The target is a beta/gamma crystallin 'Greek key' domain-containing protein from Polyangium jinanense, possibly a single domain of it: MKAGWMGLVACSALGFAAQAQAQTCAYMFQGVNFGGEVLEVQDGDQVPAMGSWNNRVSSVKVAEKCELYVFDAVSYLGEDNRLGAPEIPDLGPWKNRISSYYCICSPGRARD

The starting binder is a nanobody, numbered sequentially along its chain: EVQLVESGGGLVQAGGSLRLSCVASGISLSGKKLAWYRQPPGNERDWVATILRDPPFYADSVKGRFTVSRDNAKNTLYLQMNSLEPEDTATYYCWDDDNKIWGQGTLVTVSS

This is the structural model for those sequences.
């Protein structure tokens, strides 16, 4: 009577349900001055194509200690730019050009 | 003459590995935005990976299995492909986004 079947009712870790919420890295807005629809960008997001948001971002807010890297072609190609905190109410030459991006936050990262 | 020449393609069984090379002549790959694309038989050319400085970016379908790297001393772009699947069967192309130059392509066939 060793190793009974009842001993195999181990608490299984099948439910890996605990997800750490990613830190907000930036907000993208379709209108200038933070107007219009908004897209929340999480720390570590890598977006090679923006779908309905392609070429539609006009302003951004970037969280402290975070940097938003933008590209004017899909797949992280074309011209690139680094957008820093805290707020850019009008992207100017970059208005309606963002086609791919990634955003990264780092404790203690220096800001320009 | 400026050209990109891929090599290292061939027939491999599912689960296998291949390393592709893209050798440039007439231009330097150092500091360039470079990408790998693939064209499955009868399909459009799909983005695989982009390397600028670091870290590289990958399409979701290859993330964790493929690694792109650059050797500036050899003027060569590499694609290490592990855990190959039949869906990875395609002609693979390198792309220099700064000079707008495609390589000639190398065929990878993954048999089940």
């Amino acid at each position: 009577m060793k190793a009974g079947w009842m001993g195999l009712v181990a608490c299984s870790a099948l439910g890996f349900a605990a997800q750490a919420q990613a830190q907000t890295c930036a907000y993208m807005f379709q209108g200038v001055n933070f107007g219009g629809e908004v897209l929340e960008v999480q720390d570590g997001d890598q977006v090679p194509a923006m779908g309905s948001w392609n070429n539609r971002v006009s302003s951004v807010k970037v969280a402290e200690k975070c940097e938003l890297y933008v590209f004017d072609a899909v797949s992280y190609l074309g011209e690139d730019n680094r957008l820093g905190a805290p707020e850019i109410p009008d992207l100017g030459p970059w208005k309606n050009r963002i086609s791919s991006y990634y955003c990264i936050c780092s404790p203690g990262r220096a800001r320009d | 003459e400026v050209q990109l020449v891929e090599s290292g393609g061939g027939l491999v069984q599912a689960g296998g590995s291949l390393r592709l090379s893209c050798v440039a002549s007439g231009i330097s790959l150092s500091g360039k935005k470079l990408a790998w694309y693939r064209q499955p038989p009868g399909n459009e050319r799909d983005w695989v990976a982009t390397i600028l400085r670091d870290p590289p970016f990958y399409a979701d379908s290859v993330k964790g299995r493929f690694t792109v790297s650059r050797d500036n001393a050899k003027n060569t772009l590499y694609l290490q492909m592990n855990s190959l699947e039949p869906e990875d069967t395609a002609t693979y192309y390198c792309w220099d986004d700064d000079n707008k130059i495609w390589g000639q392509g190398t065929l990878v066939t993954v048999s089940s």

The target site comprises strand residues Gln46, Tyr69, Phe71, Asp80, Tyr102 and Ile104, and loop residues Pro48 and Ser75 through Gly78. The nanobody initially meets it with Lys33 (CDR1), Trp47 (framework), Thr50 and Phe57 (CDR2), and Asp97 (CDR3). All structures and mutational effects described here are computed predictions, not measurements.

## Trial 1

With leucine in place of Thr50, asparagine in place of Arg53 and phenylalanine in place of Asp97, computed binding drops sharply. Thr50 and Asp97 both pack on the target's Leu77 and hydrogen-bond to its backbone, at Ser75 and Gly78 respectively, while Arg53 has no steady contact. The hydrophobic replacements cannot form side-chain hydrogen bonds, which may explain why no reliable pose emerges.

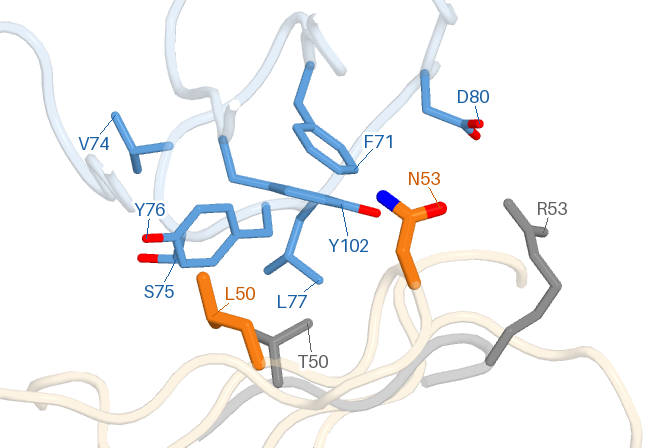
Leucine 50 and asparagine 53 (orange) are overlaid on the earlier pose, with old side chains in gray and target Ser75, Tyr76, Leu77 and Asp80 in blue. Each close-up shows one of several predicted models, with close polar atoms joined by dashes; the text goes by what most predictions agree on, which may be fewer bonds.

## Trial 2

Threonine in place of Ser28, histidine in place of Phe57 and glutamate in place of Asp98 give a poorer predicted binder, with an uncertain pose. Only Phe57 has steady contacts, lying against the target's Gln46, Tyr76 and Tyr102. A more polar ring may suit these tyrosines less well.

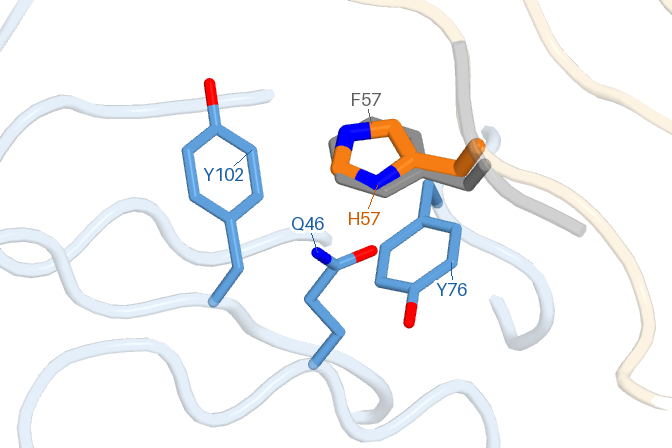
Histidine in place of Phe57 is shown with target Gln46, Tyr76 and Tyr102.

## Trial 3

Asparagine in place of Asp97, alone, sends computed binding far down. The amide keeps aspartate's size but lacks its charge, and the binder no longer docks convincingly. A carboxylate may be the stronger partner for the target's Gly78 backbone.

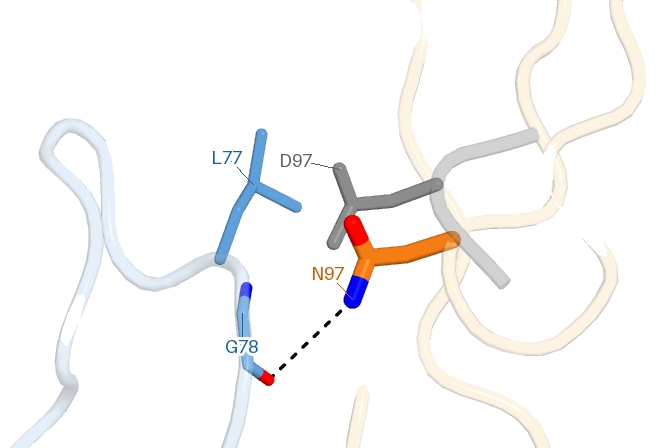
Asparagine in place of Asp97 appears beside target Leu77 and Gly78.

## Trial 4

Histidine in place of Arg53, leucine in place of Phe57 and tryptophan in place of Asp97 make a much poorer predicted binder, without a dependable pose. Leucine stays hydrophobic, but a bulky indole could crowd the target's Leu77 and Gly78. The individual effects cannot be separated.

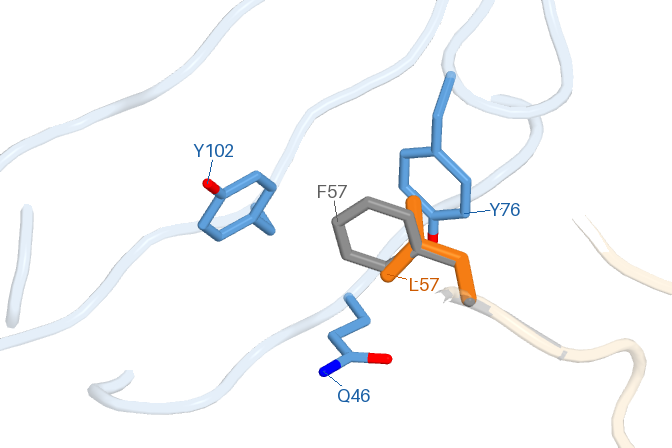
Leucine in place of Phe57 is overlaid on the earlier pose near target Gln46, Tyr76 and Tyr102.

## Trial 5

Lysine in place of Arg53, isoleucine in place of Phe57 and asparagine in place of Asp97 lower computed binding steeply, leaving the pose unresolved. The asparagine alone is enough for such a loss in trial 3, so little can be inferred about the other two.

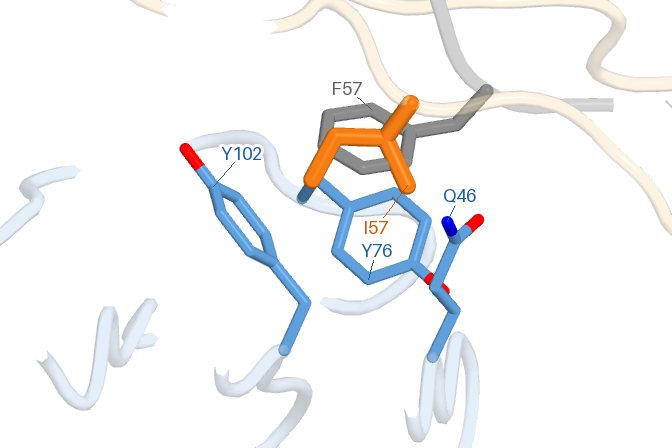
Isoleucine in place of Phe57 is drawn with target Gln46, Tyr76 and Tyr102.

## Trial 6

With tyrosine in place of Ala35, leucine in place of Phe57 and tyrosine in place of Trp95, computed binding goes down heavily. Ala35 (CDR1) and Trp95 (CDR3) only graze the target's Leu77. There may be no room for a ring at 35, though no trustworthy pose is available to confirm this.

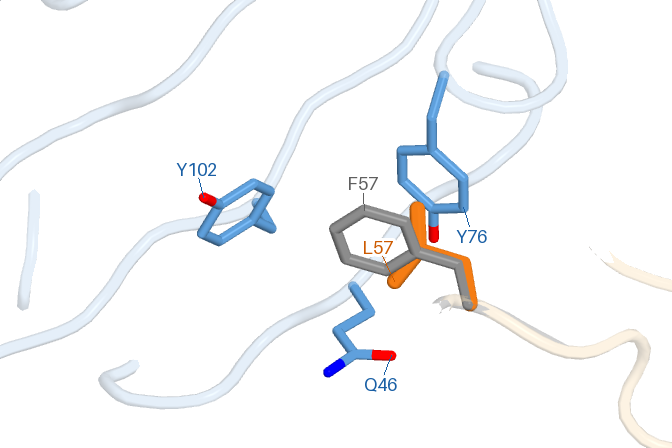
Leucine in place of Phe57, laid onto the earlier pose, is shown with target Gln46, Tyr76 and Tyr102.

## Trial 7

Serine in place of Thr50, histidine in place of Arg53 and tyrosine in place of Phe57 yield a far poorer predicted binder that lacks a settled pose. Serine keeps the hydroxyl but loses a methyl that probably helps pack against the target's Tyr76 and Leu77. The added hydroxyl at 57 might also be hard to accommodate.

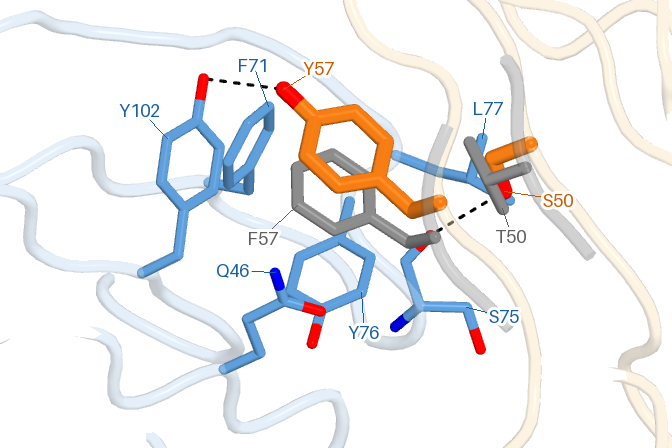
Serine 50 and tyrosine 57 appear with target Gln46, Ser75, Tyr76, Leu77 and Tyr102.

## Trial 8

Leucine in place of Lys33, threonine in place of Arg53 and glycine in place of Phe57 cause a large fall in computed binding, and the pose becomes unreliable. Lys33 packs on the target's Leu77, hydrogen-bonds to the Gly78 backbone and forms a salt bridge with Asp80. Leucine cannot supply those polar interactions, and glycine removes the packing side chain at 57, so either could contribute.

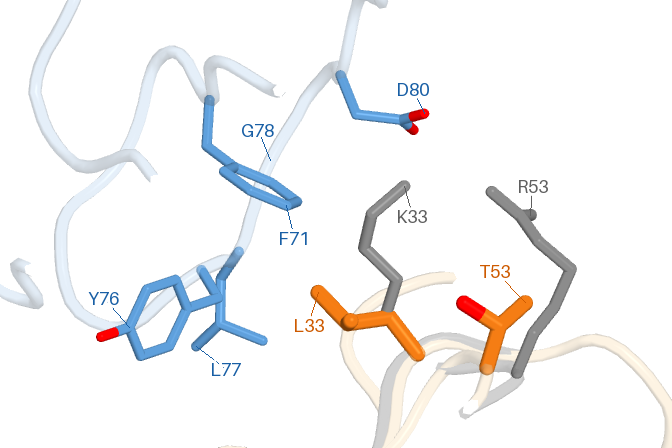
Leucine 33 and threonine 53 are overlaid on the earlier pose beside target Leu77, Gly78 and Asp80.

## Trial 9

Alanine in place of Asp97 makes a far poorer predicted binder, again with no clear pose. A methyl group cannot hydrogen-bond to the target's Gly78 and offers Leu77 less surface, suggesting that position 97 needs more than a small side chain.

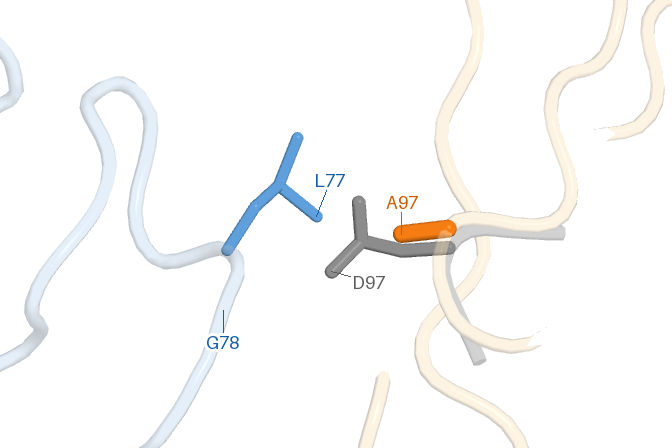
Alanine in place of Asp97 is shown beside target Leu77 and Gly78.

## Trial 10

With phenylalanine in place of Leu52, in CDR2, computed binding goes up, and this variant becomes the current lead. Leucine has no steady contact, and the larger ring only brushes the target's Asp80, which explains little by itself. The benefit may be indirect: the binder's Lys33 now also packs on target Phe71, and its Arg53 forms a salt bridge with Asp80.

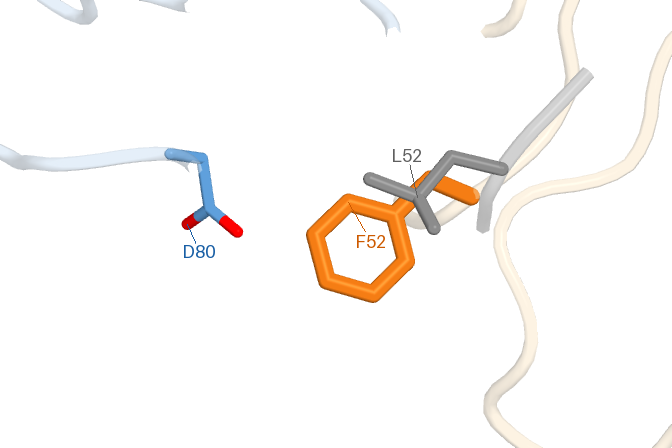
Phenylalanine in place of Leu52 is drawn near target Asp80.

## Trial 11

Asparagine in place of Asp97, now alongside Phe52, again takes computed binding far down. No credible pose remains, so the new ring evidently does not compensate for altering the contact with the target's Leu77 and Gly78.

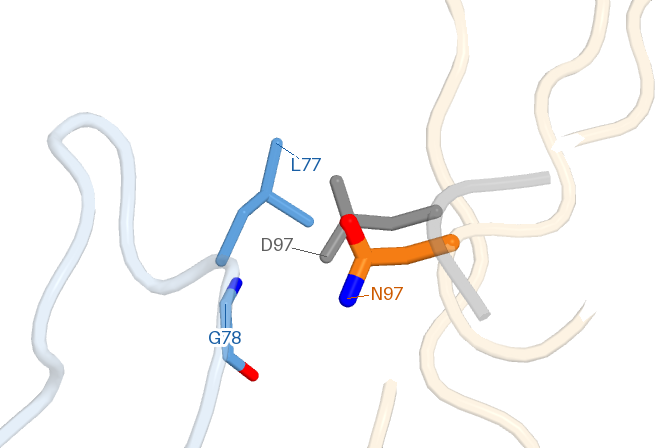
Asparagine in place of Asp97 is shown with target Leu77 and Gly78.

## Trial 12

Tyrosine in place of Lys33, histidine in place of Phe52 and tyrosine in place of Phe57 give a much poorer predicted binder, whose placement is uncertain. Losing the lysine's salt bridge to the target's Asp80 is a plausible cause, although the two rings also become more polar.

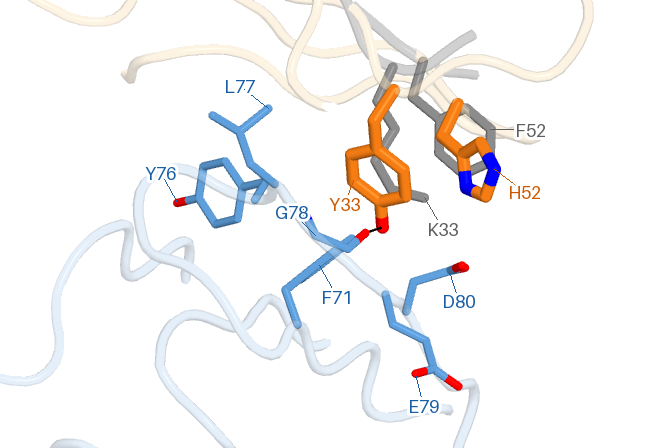
Tyrosine 33 and histidine 52 appear with target Phe71, Leu77, Gly78 and Asp80.

## Trial 13

With glycine in place of Arg53, arginine in place of Pro55 and asparagine in place of Asp97, computed binding rises sharply, and all three enter the current lead. Position 53 gives up its salt bridge with the target's Asp80, while position 55, previously without steady contact, now packs on Tyr102 and Ile104. The binder's Phe52 gains contact with target Phe71 and Tyr102, and its Tyr37 with Leu77, though Lys33 stops packing on Gly78.

Asn97 keeps aspartate's Leu77 contact and Gly78 hydrogen bond. Since it is costly alone, the gain probably arises in CDR2, where adding glycine and removing proline may let the loop settle against the target's aromatic residues.

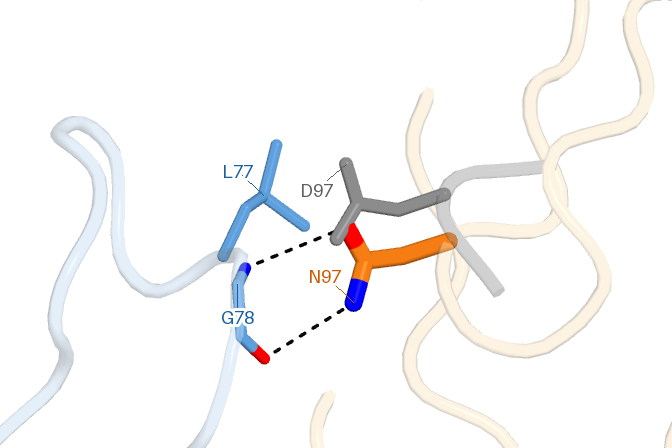
Asparagine in place of Asp97 is drawn beside target Leu77 and Gly78.

## Trial 14

Threonine in place of Phe57 makes a far poorer predicted binder with no dependable pose. This short, polar side chain probably cannot cover the surface formed by the target's Gln46, Tyr76 and Tyr102.

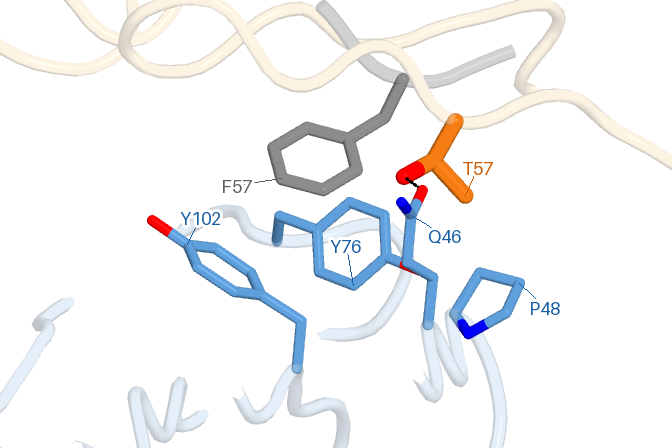
Threonine in place of Phe57 is shown with target Gln46, Pro48, Tyr76 and Tyr102.

## Trial 15

Methionine in place of Lys33 lowers computed binding greatly and leaves the pose in doubt. Methionine could plausibly mimic lysine's packing on the target's Phe71 and Leu77, but lacks the amine that engages Gly78 and Asp80. This single mutation points to the charged tip as important.

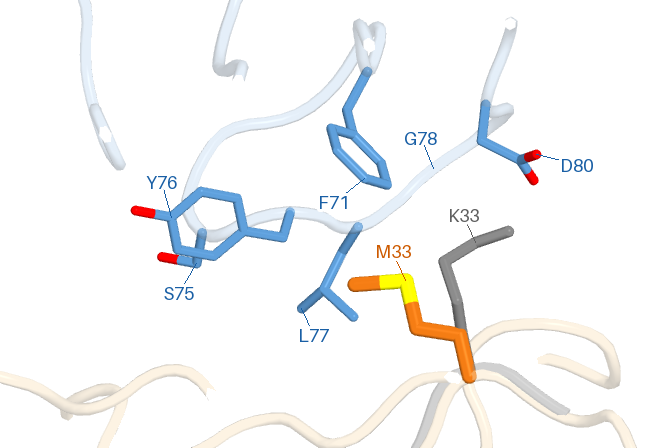
Methionine in place of Lys33 is overlaid on the earlier pose near target Phe71, Leu77, Gly78 and Asp80.

## Trial 16

Histidine in place of Lys32, leucine in place of Phe57 and aspartate in place of Asn97 produce a better predicted binder, which becomes the current lead. Position 32, in CDR1, has no steady contact before or after. Leu57 retains the target's Gln46, Tyr76 and Tyr102, and Asp97 retains Leu77 and Gly78. These unchanged contacts do not explain the gain. The restored carboxylate is a reasonable candidate, but it is not isolated here.

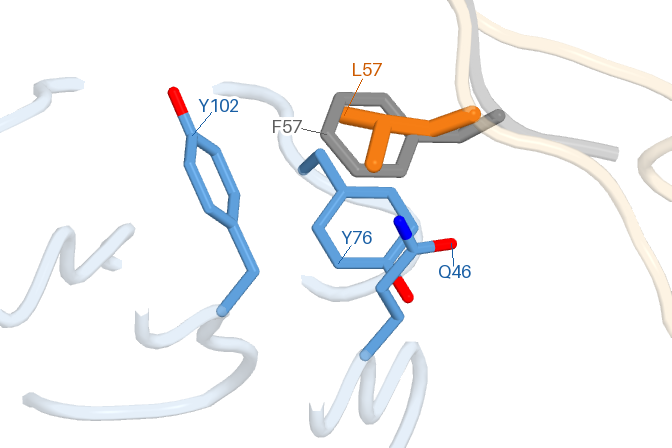
Leucine in place of Phe57 appears with target Gln46, Tyr76 and Tyr102.

## Trial 17

With phenylalanine in place of Thr50, leucine in place of Phe52 and arginine in place of Asp97, computed binding goes far down and no convincing pose is found. Phe52 in the current lead packs on the target's Tyr69, Phe71, Asp80 and Tyr102, which leucine may not span. The other mutations put bulky residues where compact ones hydrogen-bond to the target's backbone.

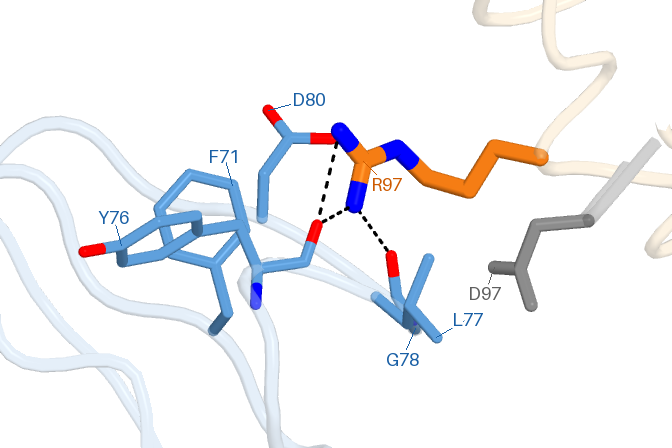
Arginine in place of Asp97 is shown with target Leu77, Gly78 and Asp80.

## The final design

The design from trial 16 is the best overall, a far better predicted binder than the start, with a confidently modelled interface: EVQLVESGGGLVQAGGSLRLSCVASGISLSGHKLAWYRQPPGNERDWVATIFGDRPLYADSVKGRFTVSRDNAKNTLYLQMNSLEPEDTATYYCWDDDNKIWGQGTLVTVSS

It differs from the starting nanobody in carrying His32, Phe52, Gly53, Arg55 and Leu57.

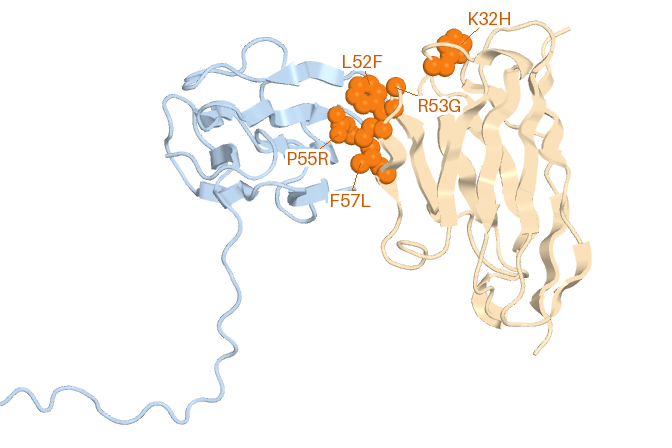
The final complex shows the target in pale blue, the binder in pale orange and side chains that differ from the start as orange spheres.

## What the target favors

The predictions favor a binder that surrounds the target's Leu77 and hydrogen-bonds to the neighboring backbone. This calls for lysine at 33, engaging Gly78 and Asp80, a compact hydroxyl-bearing residue such as threonine at 50, engaging Ser75, and aspartate at 97, engaging Gly78. Asparagine at 97 is tolerated only alongside Gly53 and Arg55. The binder's Ala35 also packs on Leu77, and its Trp47, never varied, covers target Pro48, Ser75 and Tyr76.

Against the target's aromatic residues, the predictions favor phenylalanine at 52 and a sizeable hydrophobic residue, leucine or phenylalanine, at 57. Arg55, introduced together with Gly53, packs on target Ile104 and hydrogen-bonds to Tyr102.

The clearest things to avoid are losing the charge at 33, alanine or an unaccompanied asparagine at 97, and a small polar residue at 57. Bulky residues at 35, 50 and 97 also appear unfavorable, though they are tested only in combinations.